Researcher: This site on a Rhizobiaceae GFA family protein puts arginines and aspartates beside exposed aromatic and aliphatic side chains. How can a nanobody suit both the charges and the greasy surface?

The target is: MKKTYHGSCHCGAIRYECVLDFDEGLRRCNCSFCRRTRMLKTFTKREDFKLLSGGDHLVSYRADTSGWPVGDVDHYFCKRCGIRPFSRGYLKDFMGHFYCINAGTLDDVSEEEFSAAPVIYENGLADDFFNPPPENLRAHL

The starting nanobody, numbered sequentially rather than by an antibody scheme, is: QVQLQESGGGLVQAGGSLRLSCAASGSISRFDEVTWYRQAPGKQREWVATMITDTRMEYASSVEGRFTLSRDNAKNTVYLQMNSLKPEDTAVYYCNLYNVYGDYWGQGTQVTVSS

A model of the two together, with the target as the first chain:
Amino acid sequence: MKKTYHGSCHCGAIRYECVLDFDEGLRRCNCSFCRRTRMLKTFTKREDFKLLSGGDHLVSYRADTSGWPVGDVDHYFCKRCGIRPFSRGYLKDFMGHFYCINAGTLDDVSEEEFSAAPVIYENGLADDFFNPPPENLRAHL
Amino acid sequence: QVQLQESGGGLVQAGGSLRLSCAASGSISRFDEVTWYRQAPGKQREWVATMITDTRMEYASSVEGRFTLSRDNAKNTVYLQMNSLKPEDTAVYYCNLYNVYGDYWGQGTQVTVSS
Repeated sequence: MKKTYHGSCHCGAIRYECVLDFDEGLRRCNCSFCRRTRMLKTFTKREDFKLLSGGDHLVSYRADTSGWPVGDVDHYFCKRCGIRPFSRGYLKDFMGHFYCINAGTLDDVSEEEFSAAPVIYENGLADDFFNPPPENLRAHL
Repeated sequence: QVQLQESGGGLVQAGGSLRLSCAASGSISRFDEVTWYRQAPGKQREWVATMITDTRMEYASSVEGRFTLSRDNAKNTVYLQMNSLKPEDTAVYYCNLYNVYGDYWGQGTQVTVSS
């Protein structure tokens, strides 16, 4: 069920809102970037995302072409506390313009709702977002 | 905060060409949308073309085949190349940038096409 959620970085300077459906699941990926950030991902359309405050705290990072098969992703970090609350990209056959939300930065999701969300594993090292890595290689994703 | 400045407008004879520039005060992400609109006197603002990403463009049917979007990332600038200009292309042309921070508008540049 779609709901409006609010999120922030750790120091509170960056605040945003988005529409998410936790029944669609949270994603864990083994790619180089996701391994380092240790995040659960979920996605929303551009029209379902709004930055509320803290634009002056956003620092962007875009990796070279490694790790994302159809295009680069702009990752946004808080310049003060270092938290990455969201990223954005474009995939025509997915959502067009999308935001990738770090679900751990959502402030108003209940522990029950968060824990009940399905976890979907992605094999980003193999550029395979449909077949997960082997089960014995997921424990720390 | 992004500031936009359009330039390159002017007076040109029908059949001629102009290149409009939309220069941003900061970098333009490959996922930022840059849109050109135009407004002729007494008419509503009209969509002209959108750079959806740095490699994906859409054009209004009235300009398709005559107008071409391009960008120069080193200069933080998007261009609208306007060829085979017609008197009905006469308008003030506005640039819009949509990014993670919101919408930004330039002040417009006048294009006048004489017969």

Modeller: Structures and outcomes here are all computed, with each effect judged by a predicted interface score and nothing measured. Each candidate is compared with the template, the leading design at that point.

Researcher: Take R56→K with Y98→F. In CDR2, R56 lies against target Y90 and K92; in CDR3, Y98 rests on target R46.

Modeller: Together they are predicted to be harmless, and the template stays. K56 keeps target Y90 but leaves K92, and F98 still meets target R46, so that hydroxyl seems dispensable.

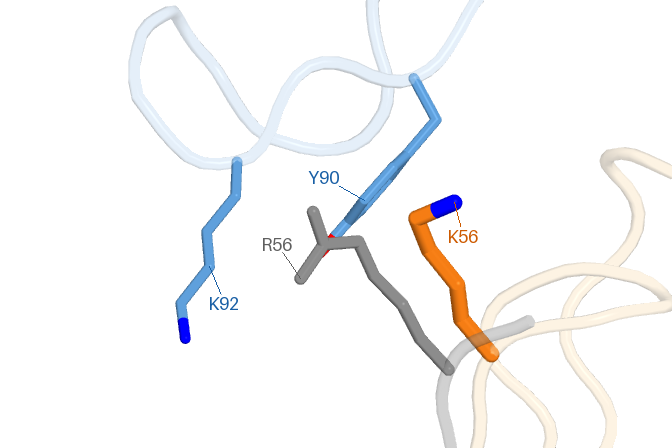
R56→K beside target Y90 and K92, with the old side chain gray, the new orange and the target blue. Dashes in these pictures mark polar contacts in a single prediction; the discussion ignores those that don't recur across predictions.

Researcher: What about Y98→S, removing the ring that meets target R46?

Modeller: Predicted affinity is about the same, so it is not adopted. Serine hydrogen-bonds to target R46 and R88, perhaps offsetting the loss of binder D32's salt bridge to R88.

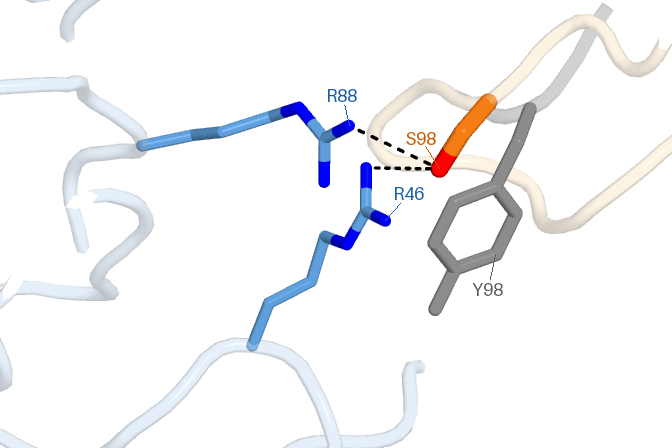
Y98→S with target R46 and R88.

Researcher: In CDR1, F31 sits against target D72, V73, D74, G89 and Y90. How does F31→L fare?

Modeller: Predicted affinity is far higher, and this becomes the template. Leucine trades target Y90 for R88 and keeps the rest, while binder S29 gains a hydrogen bond to target R62. A smaller hydrophobic side chain probably seats the loop better.

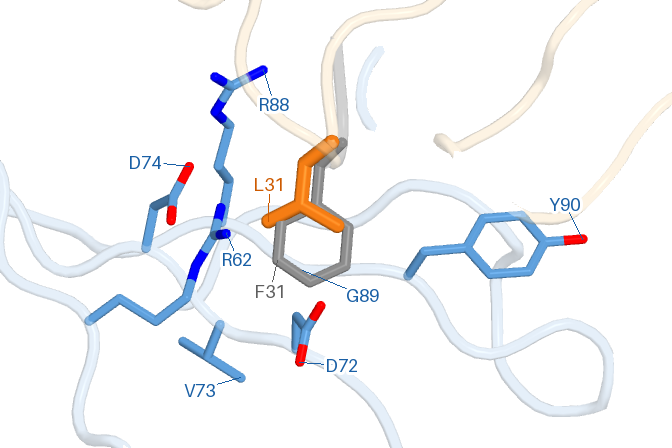
F31→L among target D72, V73, D74, R88, G89 and Y90.

Researcher: And N99→Q with Y101→L? N99 grazes target R88 and Y99, while Y101 covers target L51, G55 and L58.

Modeller: The candidate is far inferior by the score and is dropped. No reliable binding arrangement emerges, so contacts cannot show which mutation is responsible.

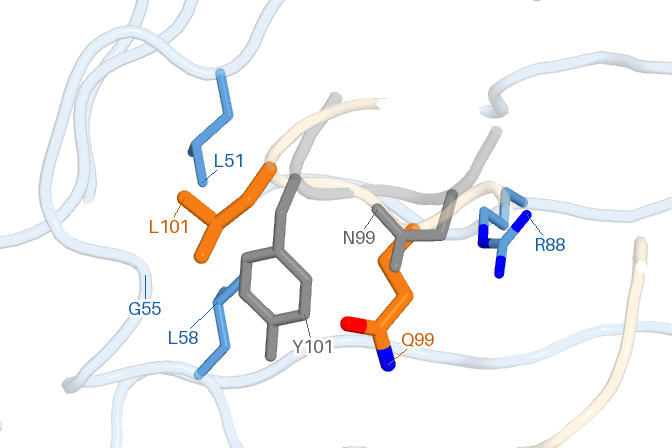
Y101→L and N99→Q near target L51, G55, L58 and R88.

Researcher: S29 hydrogen-bonds to target R62 and D74. What does S29→A do?

Modeller: It is predicted to be harmful. Alanine makes no lasting contact, the nanobody moves, and binder L31 loses target D72 and V73. The hydroxyl likely holds CDR1 in place, and serine stays.

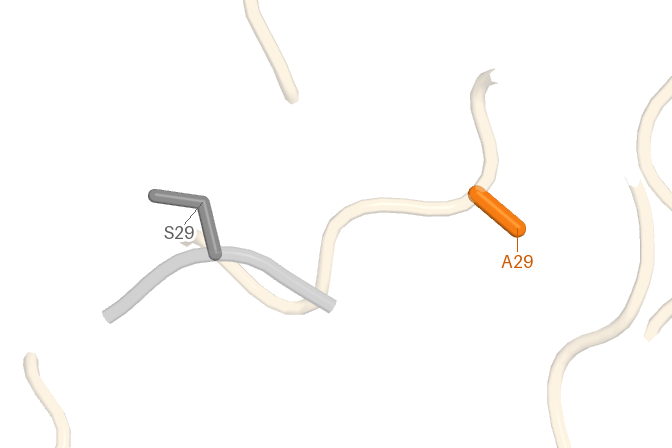
S29→A, with the old binder overlaid on the new pose and no target residue near enough to draw.

Researcher: Consider Y98→N with Y101→Q, replacing the rings on target R46 and on target L51, G55 and L58.

Modeller: Predicted affinity is lower, so neither is kept. N98 hydrogen-bonds to target R46 and R88, but Q101 only brushes target L51 and G55, and the binder repositions. Lost aromatic coverage is a plausible cause, though not isolated.

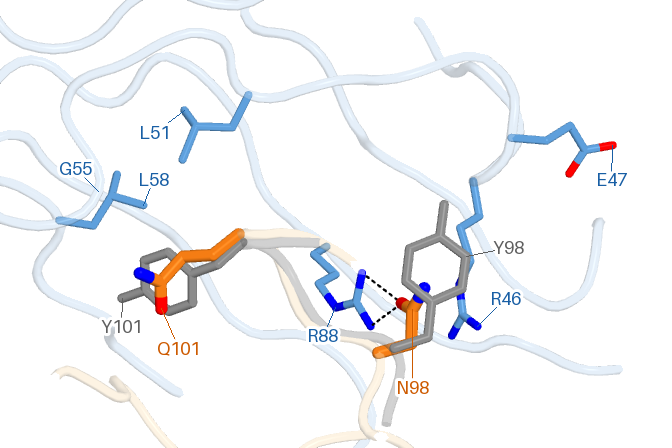
Y98→N and Y101→Q with target R46, L51, G55, L58 and R88.

Researcher: L31 nestles among target D72, V73, D74, R88 and G89. What about L31→E?

Modeller: That is predicted to be very harmful, and leucine remains. The complex cannot be placed with confidence. Presumably a carboxylate is costly to bury beside two target aspartates.

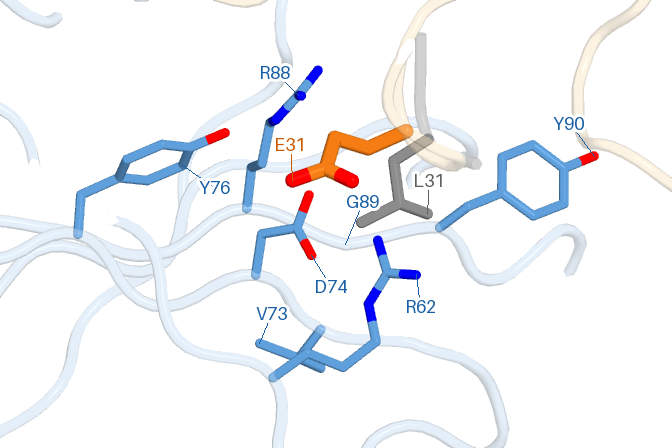
L31→E overlaid on the earlier pose, near target V73, D74 and R88.

Researcher: R30 forms a salt bridge with target D72 and lies against the similarly charged target R62. How about R30→H?

Modeller: This candidate is superior by the score and takes over as template. Histidine hydrogen-bonds to target R62, D74 and the G71 backbone, while binder S29 switches from target R62 to R88. A mostly neutral ring that donates and accepts hydrogen bonds probably suits these mixed charges without repelling R62.

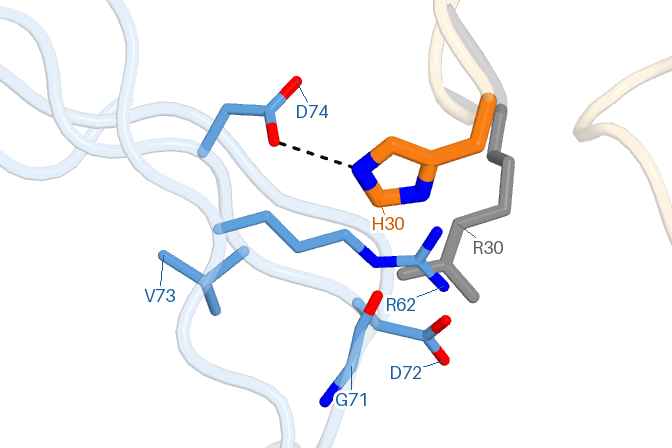
R30→H with target R62, G71, D72 and D74.

Researcher: Next is Y98→D with Y101→W. These tyrosines touch target R46 and target L51, G55 and L58, respectively.

Modeller: The pair lowers predicted affinity and is set aside. D98 gains a salt bridge to target R46, but W101 holds only target G55, hydrogen-bonding to its backbone. Losing both leucine contacts may outweigh the charge pairing.

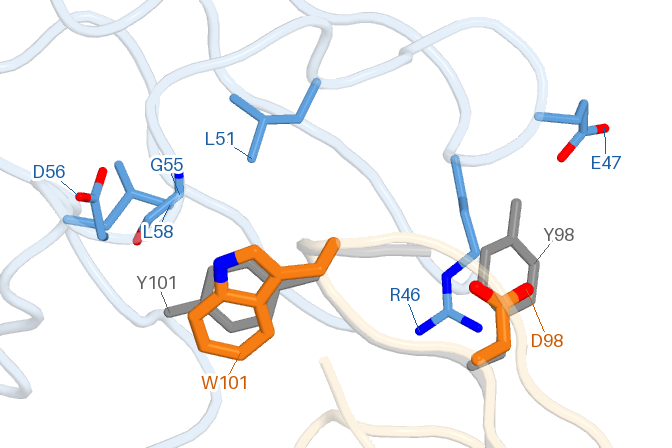
Y101→W and Y98→D with target R46, L51, G55 and L58.

Researcher: And S29→W with I52→V? S29 bonds to target D74 and R88. In CDR2, I52 leans on target Y90 and makes a backbone hydrogen bond to target H97.

Modeller: The result is inferior by the score, leaving the template unchanged. V52 preserves both contacts, whereas W29 merely skims target R88. That points to the missing serine hydroxyl, as alanine did.

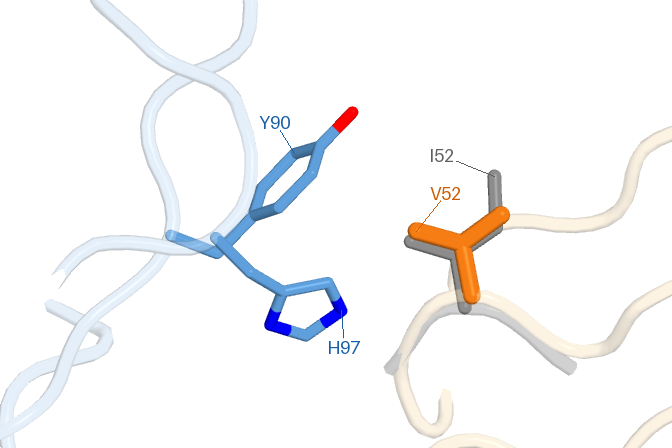
I52→V with target Y90 and H97.

Researcher: T53 also rests on target Y90. What happens with T53→V?

Modeller: Predicted affinity falls, so threonine stays. Valine is similar in size yet loses that contact, and the hydrogen bonds from binder S29 and I52 disappear. The threonine hydroxyl may help shape the loop.

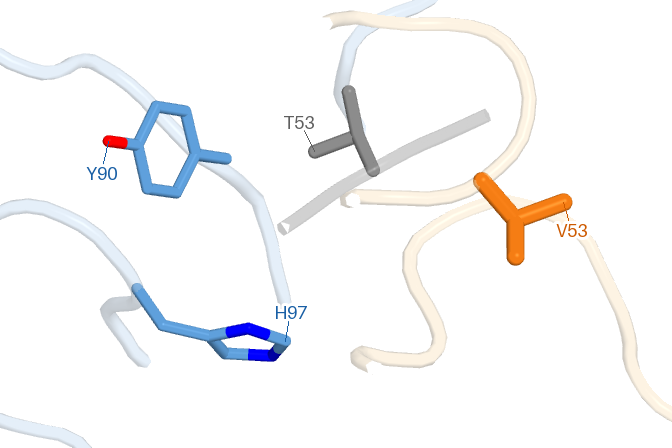
T53→V near target Y90 and H97.

Researcher: Take I52→Y with Y101→V. I52 meets target Y90 and H97, and Y101 spans target L51, G55 and L58.

Modeller: They are predicted to be strongly harmful and are discarded. Y52 retains its partners, but V101 hardly reaches target L51, and binder H30 loses target D74. Valine may be too short, though bulk at 52 could contribute.

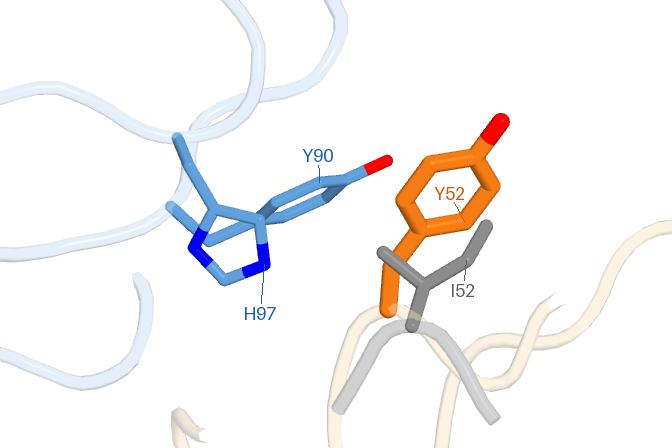
I52→Y with target Y90 and H97.

Researcher: What about I28→L with H30→R? I28 has no stable target partner, while H30 engages target R62, G71, D72 and D74.

Modeller: Predicted affinity is much lower, and both are rejected. The binder settles differently, with L28 just reaching target G55. R30 bonds to target D74 and Y76 but again faces R62, and binder S29 loses its hydrogen bonds. This fits the earlier preference for histidine, although L28 may share the blame.

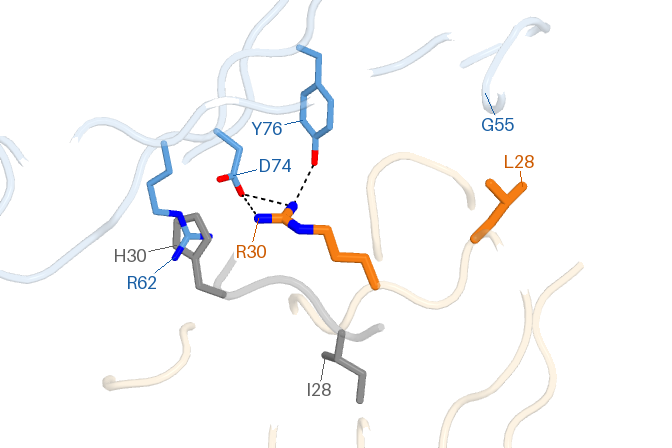
H30→R and I28→L near target G55, R62, D74 and Y76, with the old binder overlaid on the new pose.

Researcher: Consider Y98→Q with N99→T. Y98 lies on target R46, and N99 lightly touches target R88 and Y99.

Modeller: Predicted affinity is higher, and both enter the template. Q98 stays against target R46 and adds a hydrogen bond, T99 remains peripheral, and binder Y101 loses target L51. The new bond may help, but serine and asparagine also bonded there in candidates that did not improve, so neither mutation earns sole credit.

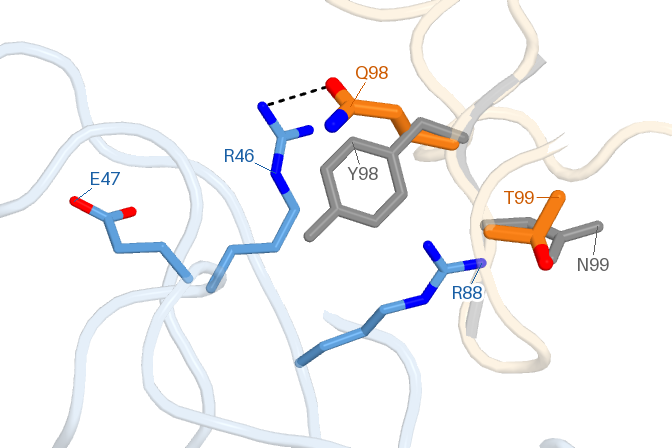
Y98→Q and N99→T with target R46 and R88.

Researcher: And D54→E with R56→K? D54 has no regular target contact; R56 now pairs with target D72 and touches target Y90.

Modeller: The score is essentially level, so the template stands. Lysine keeps both interactions, and E54 only grazes target R62. Either positive side chain seems adequate at 56.

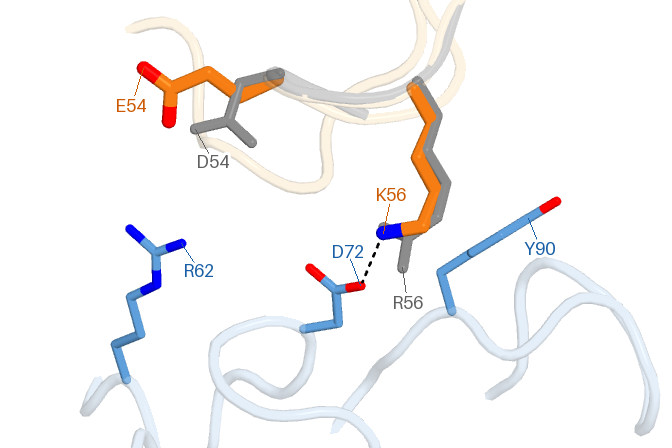
R56→K and D54→E with target R62, D72 and Y90.

Researcher: How about T53→D with Y101→F? T53 contacts target Y90, and Y101 contacts target G55 and L58.

Modeller: This candidate is markedly inferior by the score and is not retained. F101 keeps both contacts, while D53 pulls almost clear of target Y90. That casts suspicion on aspartate, without clearing the loss of tyrosine's hydroxyl.

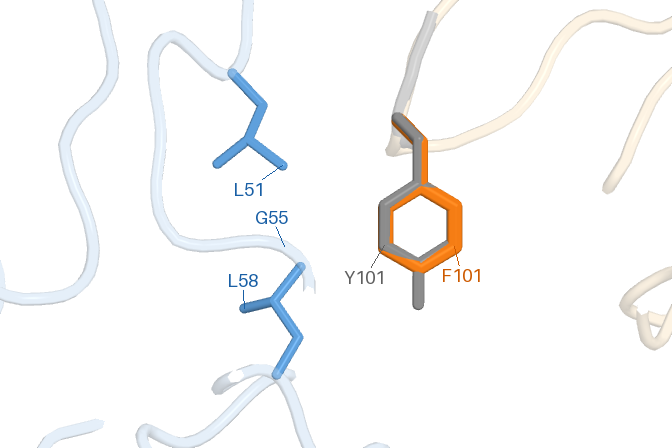
Y101→F near target L51, G55 and L58.

Researcher: What does T53→V do on this template, where threonine still meets target Y90?

Modeller: Here it is predicted to be very harmful, and threonine is kept. Valine again leaves target Y90, and binder S29 loses target D74 and R88. The repeat suggests that position 53 influences how CDR1 sits.

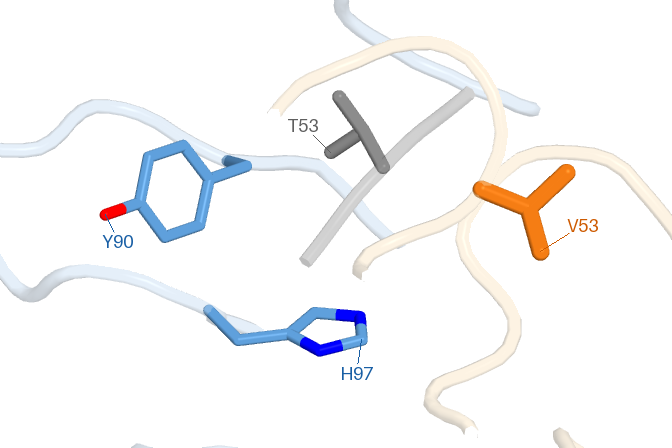
T53→V beside target Y90 and H97.

Researcher: And D32→L with T99→E? D32 forms a salt bridge with target R88, and T99 brushes target R88 and Y99.

Modeller: Predicted affinity drops sharply, so neither is adopted. No dependable complex is predicted. Removing R88's charge partner could matter, but the serine candidate lost that bridge harmlessly, so the cause is unresolved.

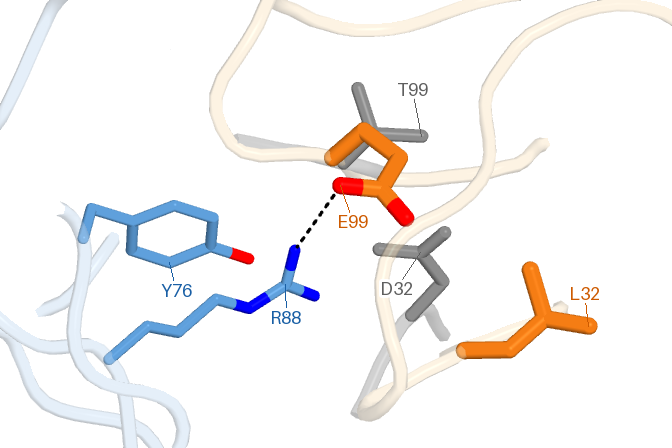
D32→L and T99→E near target Y76 and R88.

Researcher: Which design comes out best, and what does this target want?

Modeller: The best carries R30→H, F31→L, Y98→Q and N99→T, with a confidently modelled interface and far higher predicted affinity than the start: QVQLQESGGGLVQAGGSLRLSCAASGSISHLDEVTWYRQAPGKQREWVATMITDTRMEYASSVEGRFTLSRDNAKNTVYLQMNSLKPEDTAVYYCNLQTVYGDYWGQGTQVTVSS

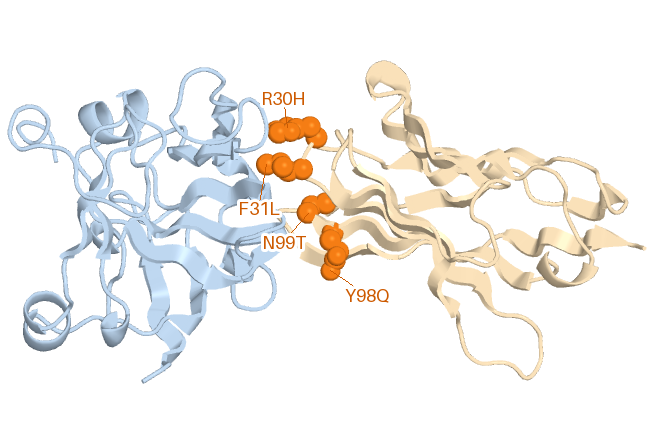
The final complex, with the target pale blue, the binder pale orange and the changed side chains as orange spheres.

Modeller: In CDR1, the predictions favor serine at 29 and histidine at 30 to hydrogen-bond with the charged cluster of target R62, D74 and R88, and a compact hydrophobic leucine at 31. Binder D32 and E33 pair with target R88 and R46, though neither is varied alone.

In CDR2, they favor threonine at 53 beside I52 on target Y90, and accept arginine or lysine at 56. In CDR3, they favor glutamine at 98 against target R46, together with threonine at 99. Binder V100, never varied, covers target L58, Y76, F86 and Y99, and tyrosine is the safest choice at 101, although every replacement comes with another mutation.

The predictions argue against removing the hydroxyl at 29 or 53, placing arginine at 30 beside target R62, or burying an acid at 31.